How does a small protein grip a surface where oily side chains lie among charged ones, and where backbone groups also need hydrogen-bond partners? Covering the oily groups pays, but taking water from a polar group costs energy unless something replaces it. That is the problem posed by our target, a ubiquitin fusion degradation protein UFD1 N-terminal subdomain 2 domain-containing protein from Apicomplexa.

The target sequence: MMQQLCLKEGDIVRVTSISLPKGTFVKLKPCSKDFMELSNHRTVLETALRNYATLTIGDNIVIHYLGKTYEIKIVDLKPAFACTIIETDVEVEFEEPFESKHNND

The starting minibinder, 91 residues long: SPNYMSREEQILLLAAFALREGRRRGVNASDLTLTVLRTIPPSGVVPYPIIRLRVAFYEPRDEGEDPEGEEPLYTFDMIVSYLEMLRLRNN

The two are predicted to dock like this:
Amino acid sequence: MMQQLCLKEGDIVRVTSISLPKGTFVKLKPCSKDFMELSNHRTVLETALRNYATLTIGDNIVIHYLGKTYEIKIVDLKPAFACTIIETDVEVEFEEPFESKHNND
Amino acid sequence: SPNYMSREEQILLLAAFALREGRRRGVNASDLTLTVLRTIPPSGVVPYPIIRLRVAFYEPRDEGEDPEGEEPLYTFDMIVSYLEMLRLRNN
Repeated sequence: MMQQLCLKEGDIVRVTSISLPKGTFVKLKPCSKDFMELSNHRTVLETALRNYATLTIGDNIVIHYLGKTYEIKIVDLKPAFACTIIETDVEVEFEEPFESKHNND
Repeated sequence: SPNYMSREEQILLLAAFALREGRRRGVNASDLTLTVLRTIPPSGVVPYPIIRLRVAFYEPRDEGEDPEGEEPLYTFDMIVSYLEMLRLRNN
């Protein structure tokens, strides 16, 4: 059986944000309703994303805003599983937040 | 069907695993090297190759600067199977 793995012992591979595909779309799922209740949540997200060079499916974006911490899971990303967002316009879609522990609207 | 992935695909998948694991560990850097420490060929019990990597993260640099010879900010070893790579690709 031919070996399927194309990498071999001793290989050294450099990965930088420039070498990753440019992100065009990200779907985000907030960990609670609190983030979506911010009237300016898109601006808050946009500002927080300036601190990120890359996005990866399955990661959480952590936002510190006005003394509170919000976590937002990356649930989908195009065109690849890890993408650079440096100097890119990334389309953002929000999924419904994870269920809140508090019984309020 | 054959479980083929090009070298470029394999590098991207390994980078995704390393970046995700780095963030889980609190590393917020995007410049890294992957060093292949060991490859374990498939066997009757484990029918896919397994790869042991050393991941080294480096400080973000100004445009044009090369981190060659620089001490990494954070390093760790991880194990990724070819099966995990296929599953991520097919997701």

Nothing here is measured: the structures are computed, and each change's effect is inferred from how a model rates the interface. Every candidate is built on and compared with the baseline, the best design so far. Changes are always in the binder, and the residues they touch are the target's.

What happens with R23H+T39L? On the binder's first helix, R23 touches target Y52, hydrogen-bonds to T54 and forms a salt bridge with D59. On its first strand, T39 rests on target L5 and E9.

Prediction: binding is essentially unchanged, and the baseline stays. H23 hydrogen-bonds to D59, while L39 touches K8 and E9. The salt bridge seems dispensable, unless the changes offset each other.

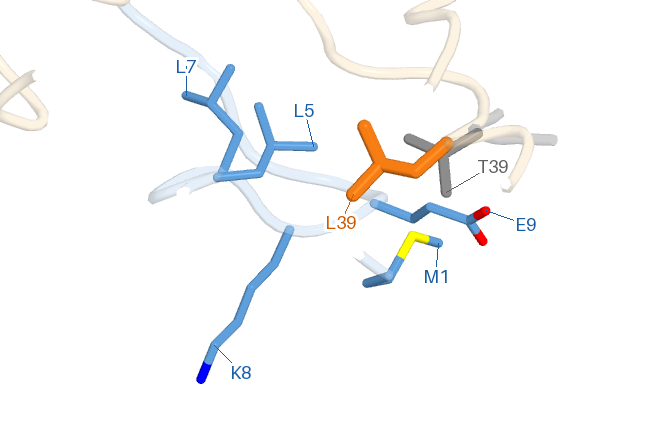
T39L beside target L5, K8 and E9, with the old side chain gray, the new one orange and target residues blue. Throughout, dashed lines are the polar contacts of just the one model drawn; the discussion ignores those that don't recur across predictions.

How about L34Y+V36K? Both sit on the first strand, where L34 pairs backbone to backbone with target V13, and V36 with G10 and D11. V36 also touches K8 and E9.

Prediction: this is expected to be a weaker binder, and it is dropped. The model cannot place it reliably. A bulky ring or an added charge may disturb the strand pairing.

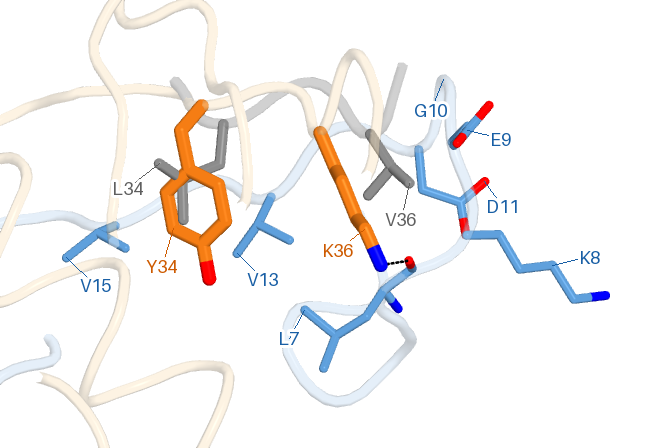
L34Y+V36K with target residues L7 through D11, V13 and V15.

What does R23H+N91H do? R23 meets target Y52, T54 and D59, while N91, the binder's last residue, has no lasting contact.

Prediction: binding is improved, and this becomes the baseline. H23 lies against Y52 and hydrogen-bonds to D59. H91 rests on target I57 and hydrogen-bonds to the backbone of V75. Since R23H earlier belonged to a neutral pair, the new anchor at the tail is the likelier cause.

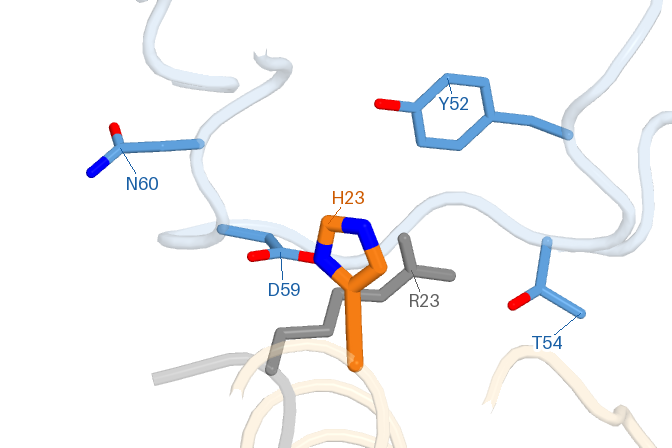
R23H near target Y52, T54 and D59.

Where does Q10L+L12K leave us? In the first helix, Q10 hydrogen-bonds to the backbone of target Q4 and C6, and L12 leans on F81.

Prediction: the candidate comes out behind, with no dependable arrangement on the target. Leucine cannot make glutamine's side-chain hydrogen bonds, and lysine brings charge toward an aromatic ring. Either could be responsible.

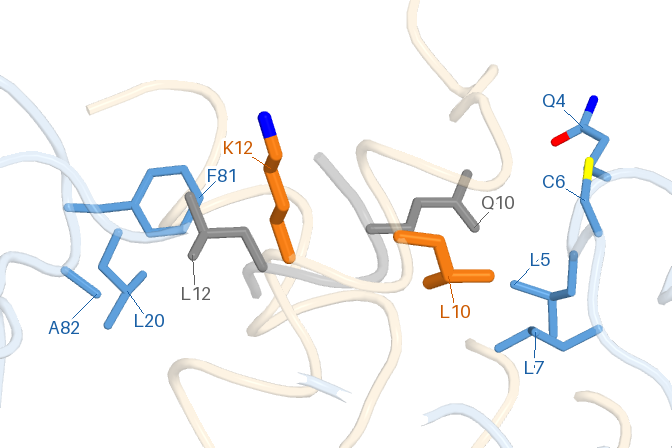
Q10L+L12K with target Q4, L5, C6 and F81.

What follows from L34V+T39N? L34 pairs with target V13, and T39 touches L5 and E9, hydrogen-bonding to E9 through its own backbone.

Prediction: there is no real difference, so neither change is kept. V34 and N39 preserve those backbone bonds, though the salt bridge from binder R7 to target D11 disappears. Valine is oily and favors strands, which may make it an adequate substitute.

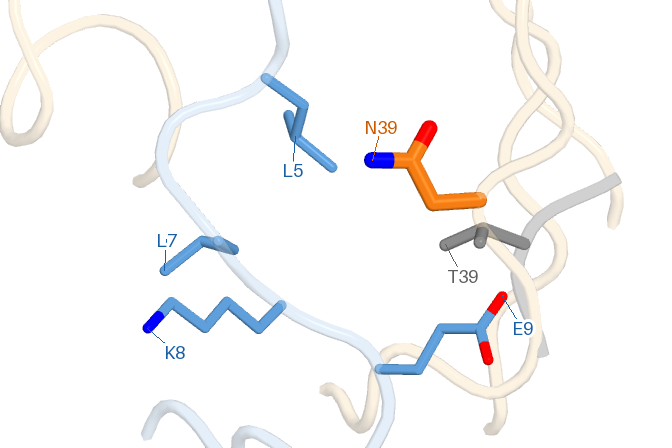
T39N near target L5, K8 and E9.

What is the effect of R7E+Y82F? R7 touches target C6 and makes that salt bridge to D11. Y82, on the second helix, lies against Q3 and L5 and hydrogen-bonds to Q3.

Prediction: binding holds about level, and the baseline stands. E7 still touches C6, and F82 still covers Q3 and L5. The lost polar links appear to count for little, perhaps because water replaces them.

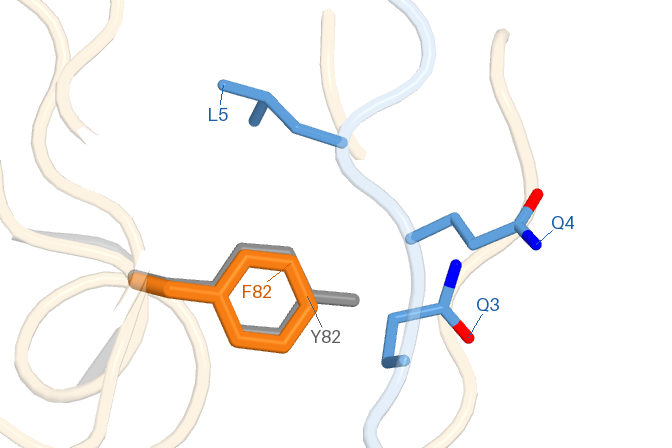
Y82F with target Q3, Q4 and L5.

How does Q10Y+D31F fare? Q10 bonds to the backbone of target Q4 and C6. D31, on the first strand, touches T16 and hydrogen-bonds to the backbone of S17.

Prediction: binding is reduced, and the pair is discarded. Y10 touches C6 and L7, and F31 touches T16, but the hydrogen bonds are gone. Aromatic contact apparently fails to repay that loss.

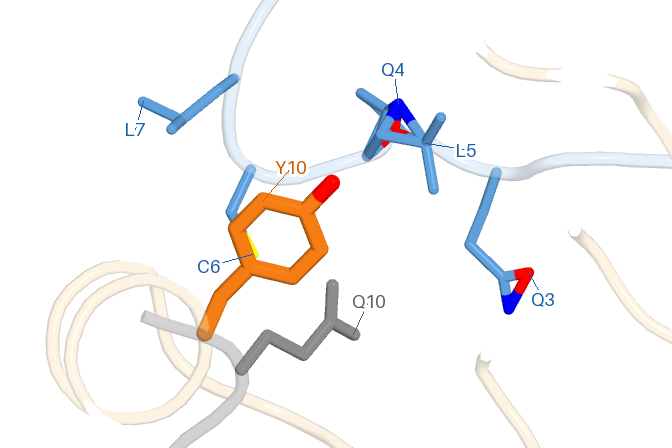
Q10Y beside target residues Q3 through L7.

And N3Q+P49I? Both are loop positions: N3 only grazes target Q3, and P49 sits on L5.

Prediction: the candidate roughly ties with the baseline and is set aside. The binder's Q3 reaches target M1, and I49 touches target Q3 and L5, bonding to the former through its backbone. Binder Y82 loses L5, however, so contacts may simply be redistributed.

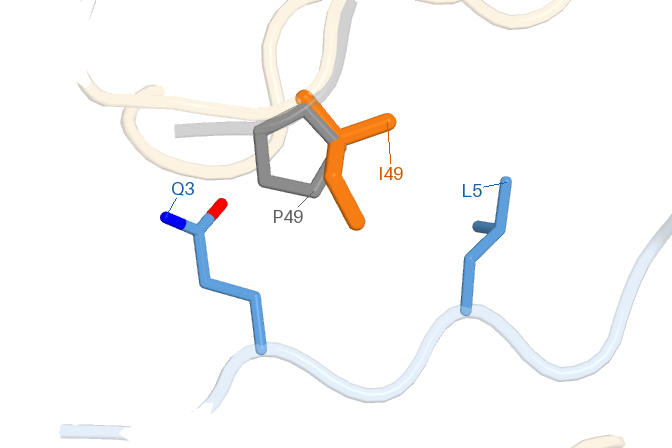
P49I next to target Q3 and L5.

What comes of L19I+R89L? L19, in the first helix, brushes target L20, T54, T56 and A82. R89, in the second, rests on F81.

Prediction: binding is about the same, and nothing is carried forward. I19 settles on T54, and L89 keeps the F81 contact. Leucine's hydrocarbon can probably do what arginine's long stem did.

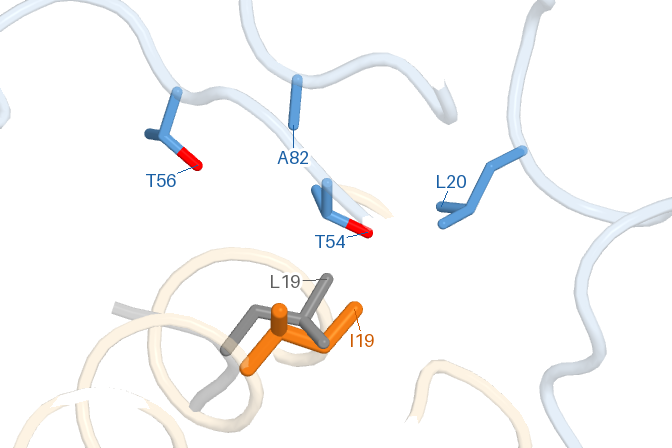
L19I among target L20, T54, T56 and A82.

How should we rate H23R+R38D? H23 touches target Y52 and hydrogen-bonds to D59, while R38, on the first strand, hardly reaches E9.

Prediction: neither ahead nor behind, so the baseline remains. R23 regains its bond to T54 and its salt bridge to D59. D38 puts negative charge near E9, and binder T39 loses its hold there. Gain and loss may cancel, or both may be small.

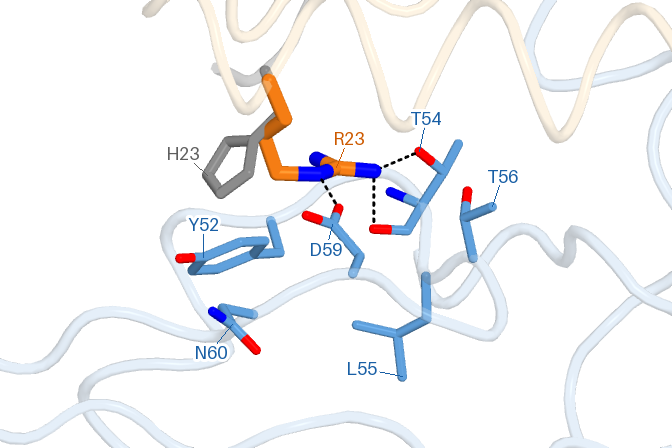
H23R with target Y52, T54 and D59.

What about S30G+T39L? S30, in the loop before the first strand, skims target V15, T16, S17 and T54. T39 touches L5 and E9.

Prediction: this is expected to be a much stronger binder, and it becomes the baseline. G30 pairs backbone to backbone with S17, L39 spreads over L5, K8 and E9, and binder L19 now rests on T54. Glycine's flexibility plausibly lets the strand pairing extend. T39L's earlier neutral pairing points toward S30G, though neither is tested alone.

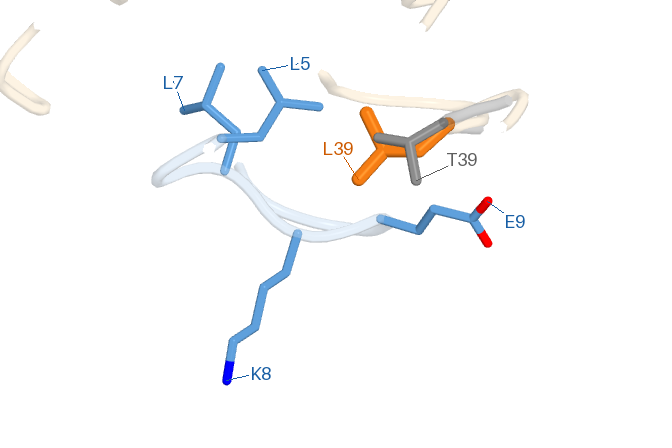
T39L alongside target L5, K8 and E9.

What would you expect from D31M+V36L? D31 touches target T16 and bonds to the backbone of S17. V36 touches K8, E9 and D11 and pairs with G10 and D11.

Prediction: binding is sharply reduced, and the candidate is dropped. L36 keeps its pairing and reaches L7, whereas M31 keeps T16 but loses S17. That missing bond is a plausible cause, since D31F also removed it in a candidate that fell behind.

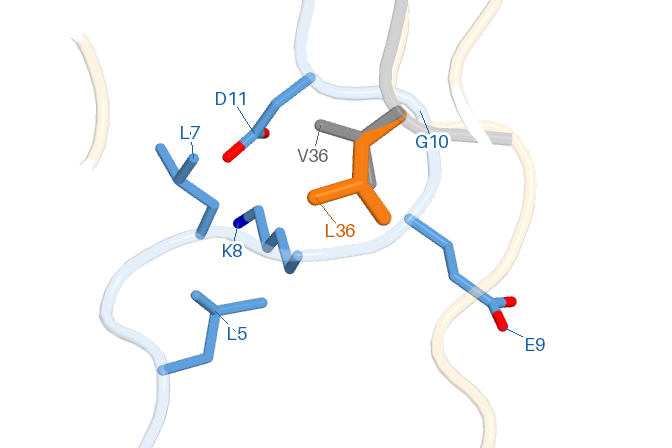
V36L with target residues L7 through D11.

Where does N28D+R89I land? N28, in a loop, lies just within reach of target N51, Y52 and A53, and R89 now only grazes F81.

Prediction: far behind, so the baseline is retained. Neither new residue makes a steady contact, and binder L19, R20 and H23 lose contacts with target T54, I57 and Y52, respectively. The first helix may have shifted, but the contacts do not reveal why.

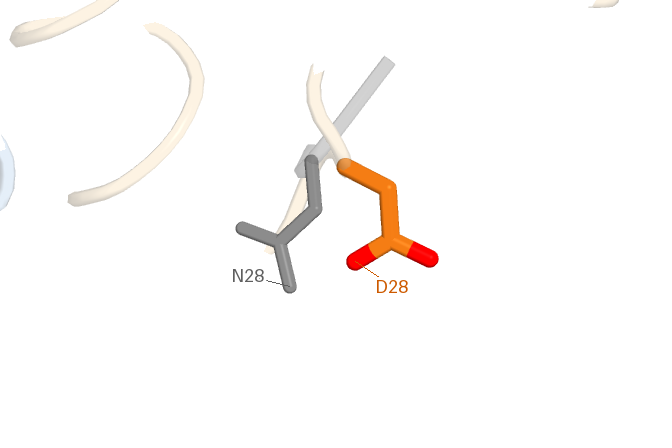
N28D, with the old binder laid onto the new pose and no target residue near enough to draw.

And if we make N28L+V36L? N28 skims target N51, Y52 and A53, while V36 lies along K8 through D11.

Prediction: the candidate comes out ahead and is the new baseline. L28 rests on N51 and Y52. L36 keeps its backbone pairing, and both it and binder I11 reach target L7. Added oily contact probably helps, even as binder R7 loses its salt bridge. V36L is evidently tolerable, which strengthens the suspicion about D31M.

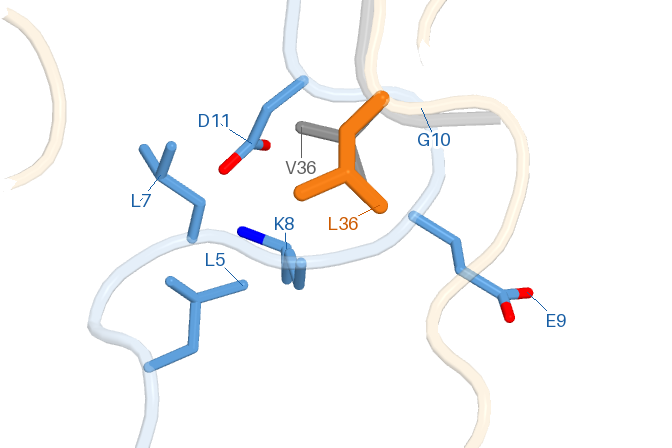
V36L near target L5, L7, K8 and E9.

How does the complex respond to L19R+L34E? L19 rests on target T54, and L34 pairs with V13.

Prediction: binding is greatly reduced, and the pair is rejected. No reliable docking emerges. Each change puts a charge in place of an oily group, and either might be costly to bury.

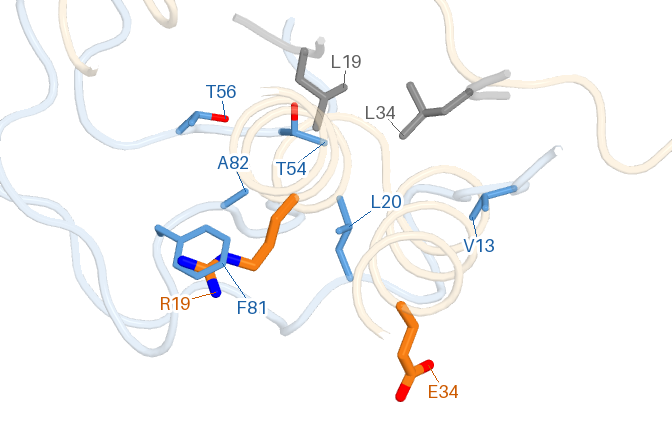
L19R+L34E laid onto the baseline's pose, with target V13, L20, T54 and T56.

What of L34E+L36V? L34 pairs with target V13, and L36 covers L7, K8 and E9 while pairing with G10 and D11.

Prediction: a much weaker binder is expected, with no convincing placement, and the baseline stays. Earlier baselines accommodated V36, so the glutamate is the likelier culprit.

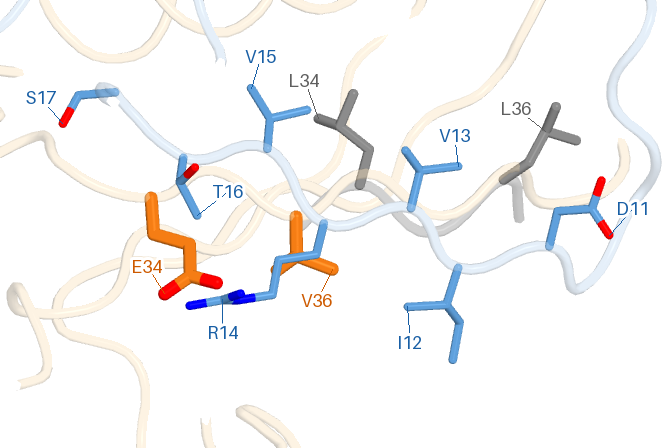
L34E+L36V laid onto the baseline's pose, with target residues D11 through S17.

What does L34E+T35E give? L34 pairs with target V13, and its neighbor T35 rests on I12.

Prediction: the candidate falls far behind and is not kept. Its position on the target is again uncertain. L34E is common to all these recent setbacks, though never tested alone. Because L34's steady contact is through its backbone, its side chain may matter by supporting the strand or the binder's core.

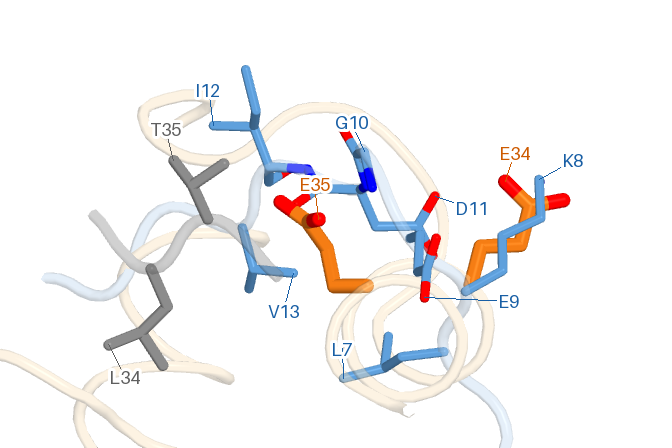
L34E+T35E laid onto the baseline's pose, with target D11, I12 and V13.

The best design overall carries R23H+N28L+S30G+V36L+T39L+N91H, and its predicted binding is far better than the start's, with a confidently modelled interface.

Its sequence: SPNYMSREEQILLLAAFALREGHRRGVLAGDLTLTLLRLIPPSGVVPYPIIRLRVAFYEPRDEGEDPEGEEPLYTFDMIVSYLEMLRLRNH

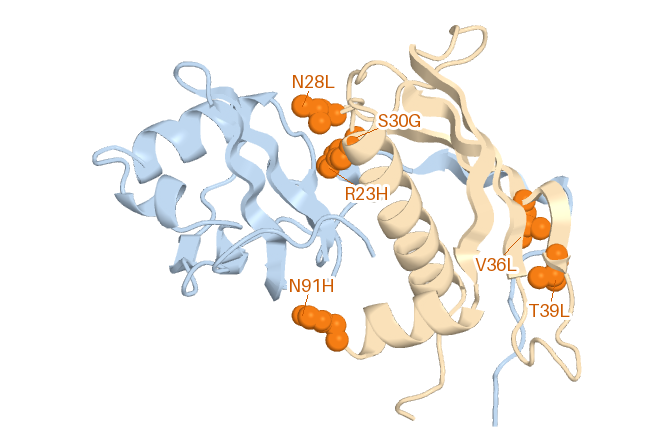
The final complex, with the target pale blue, the binder pale orange and side chains that differ from the start as orange spheres.

So what does this target want? The predictions favor a binder strand, with its preceding loop, that pairs with the target's backbone from G10 to S17. Along it they favor glycine at binder position 30, aspartate at 31 to bond with S17, leucine or valine at 34, and leucine at 36 to reach L7. Position 39 appears more permissive.

Around the strand, they favor glutamine at 10 for the backbone of target Q4 and C6, and oily side chains at 12 against F81, at 19 against T54 and at 28 against Y52. Histidine at 91 reaches I57 and V75, while either histidine or arginine at 23 can engage D59.

Salt bridges from binder positions 7 and 23 seem optional. The predictions disfavor charge or a large ring at 34, and nonpolar or aromatic replacements at 10 and 31. They also caution against charge at 12, 19, 28, 35 and 36, although every change came paired with another, so each single-position preference remains an inference.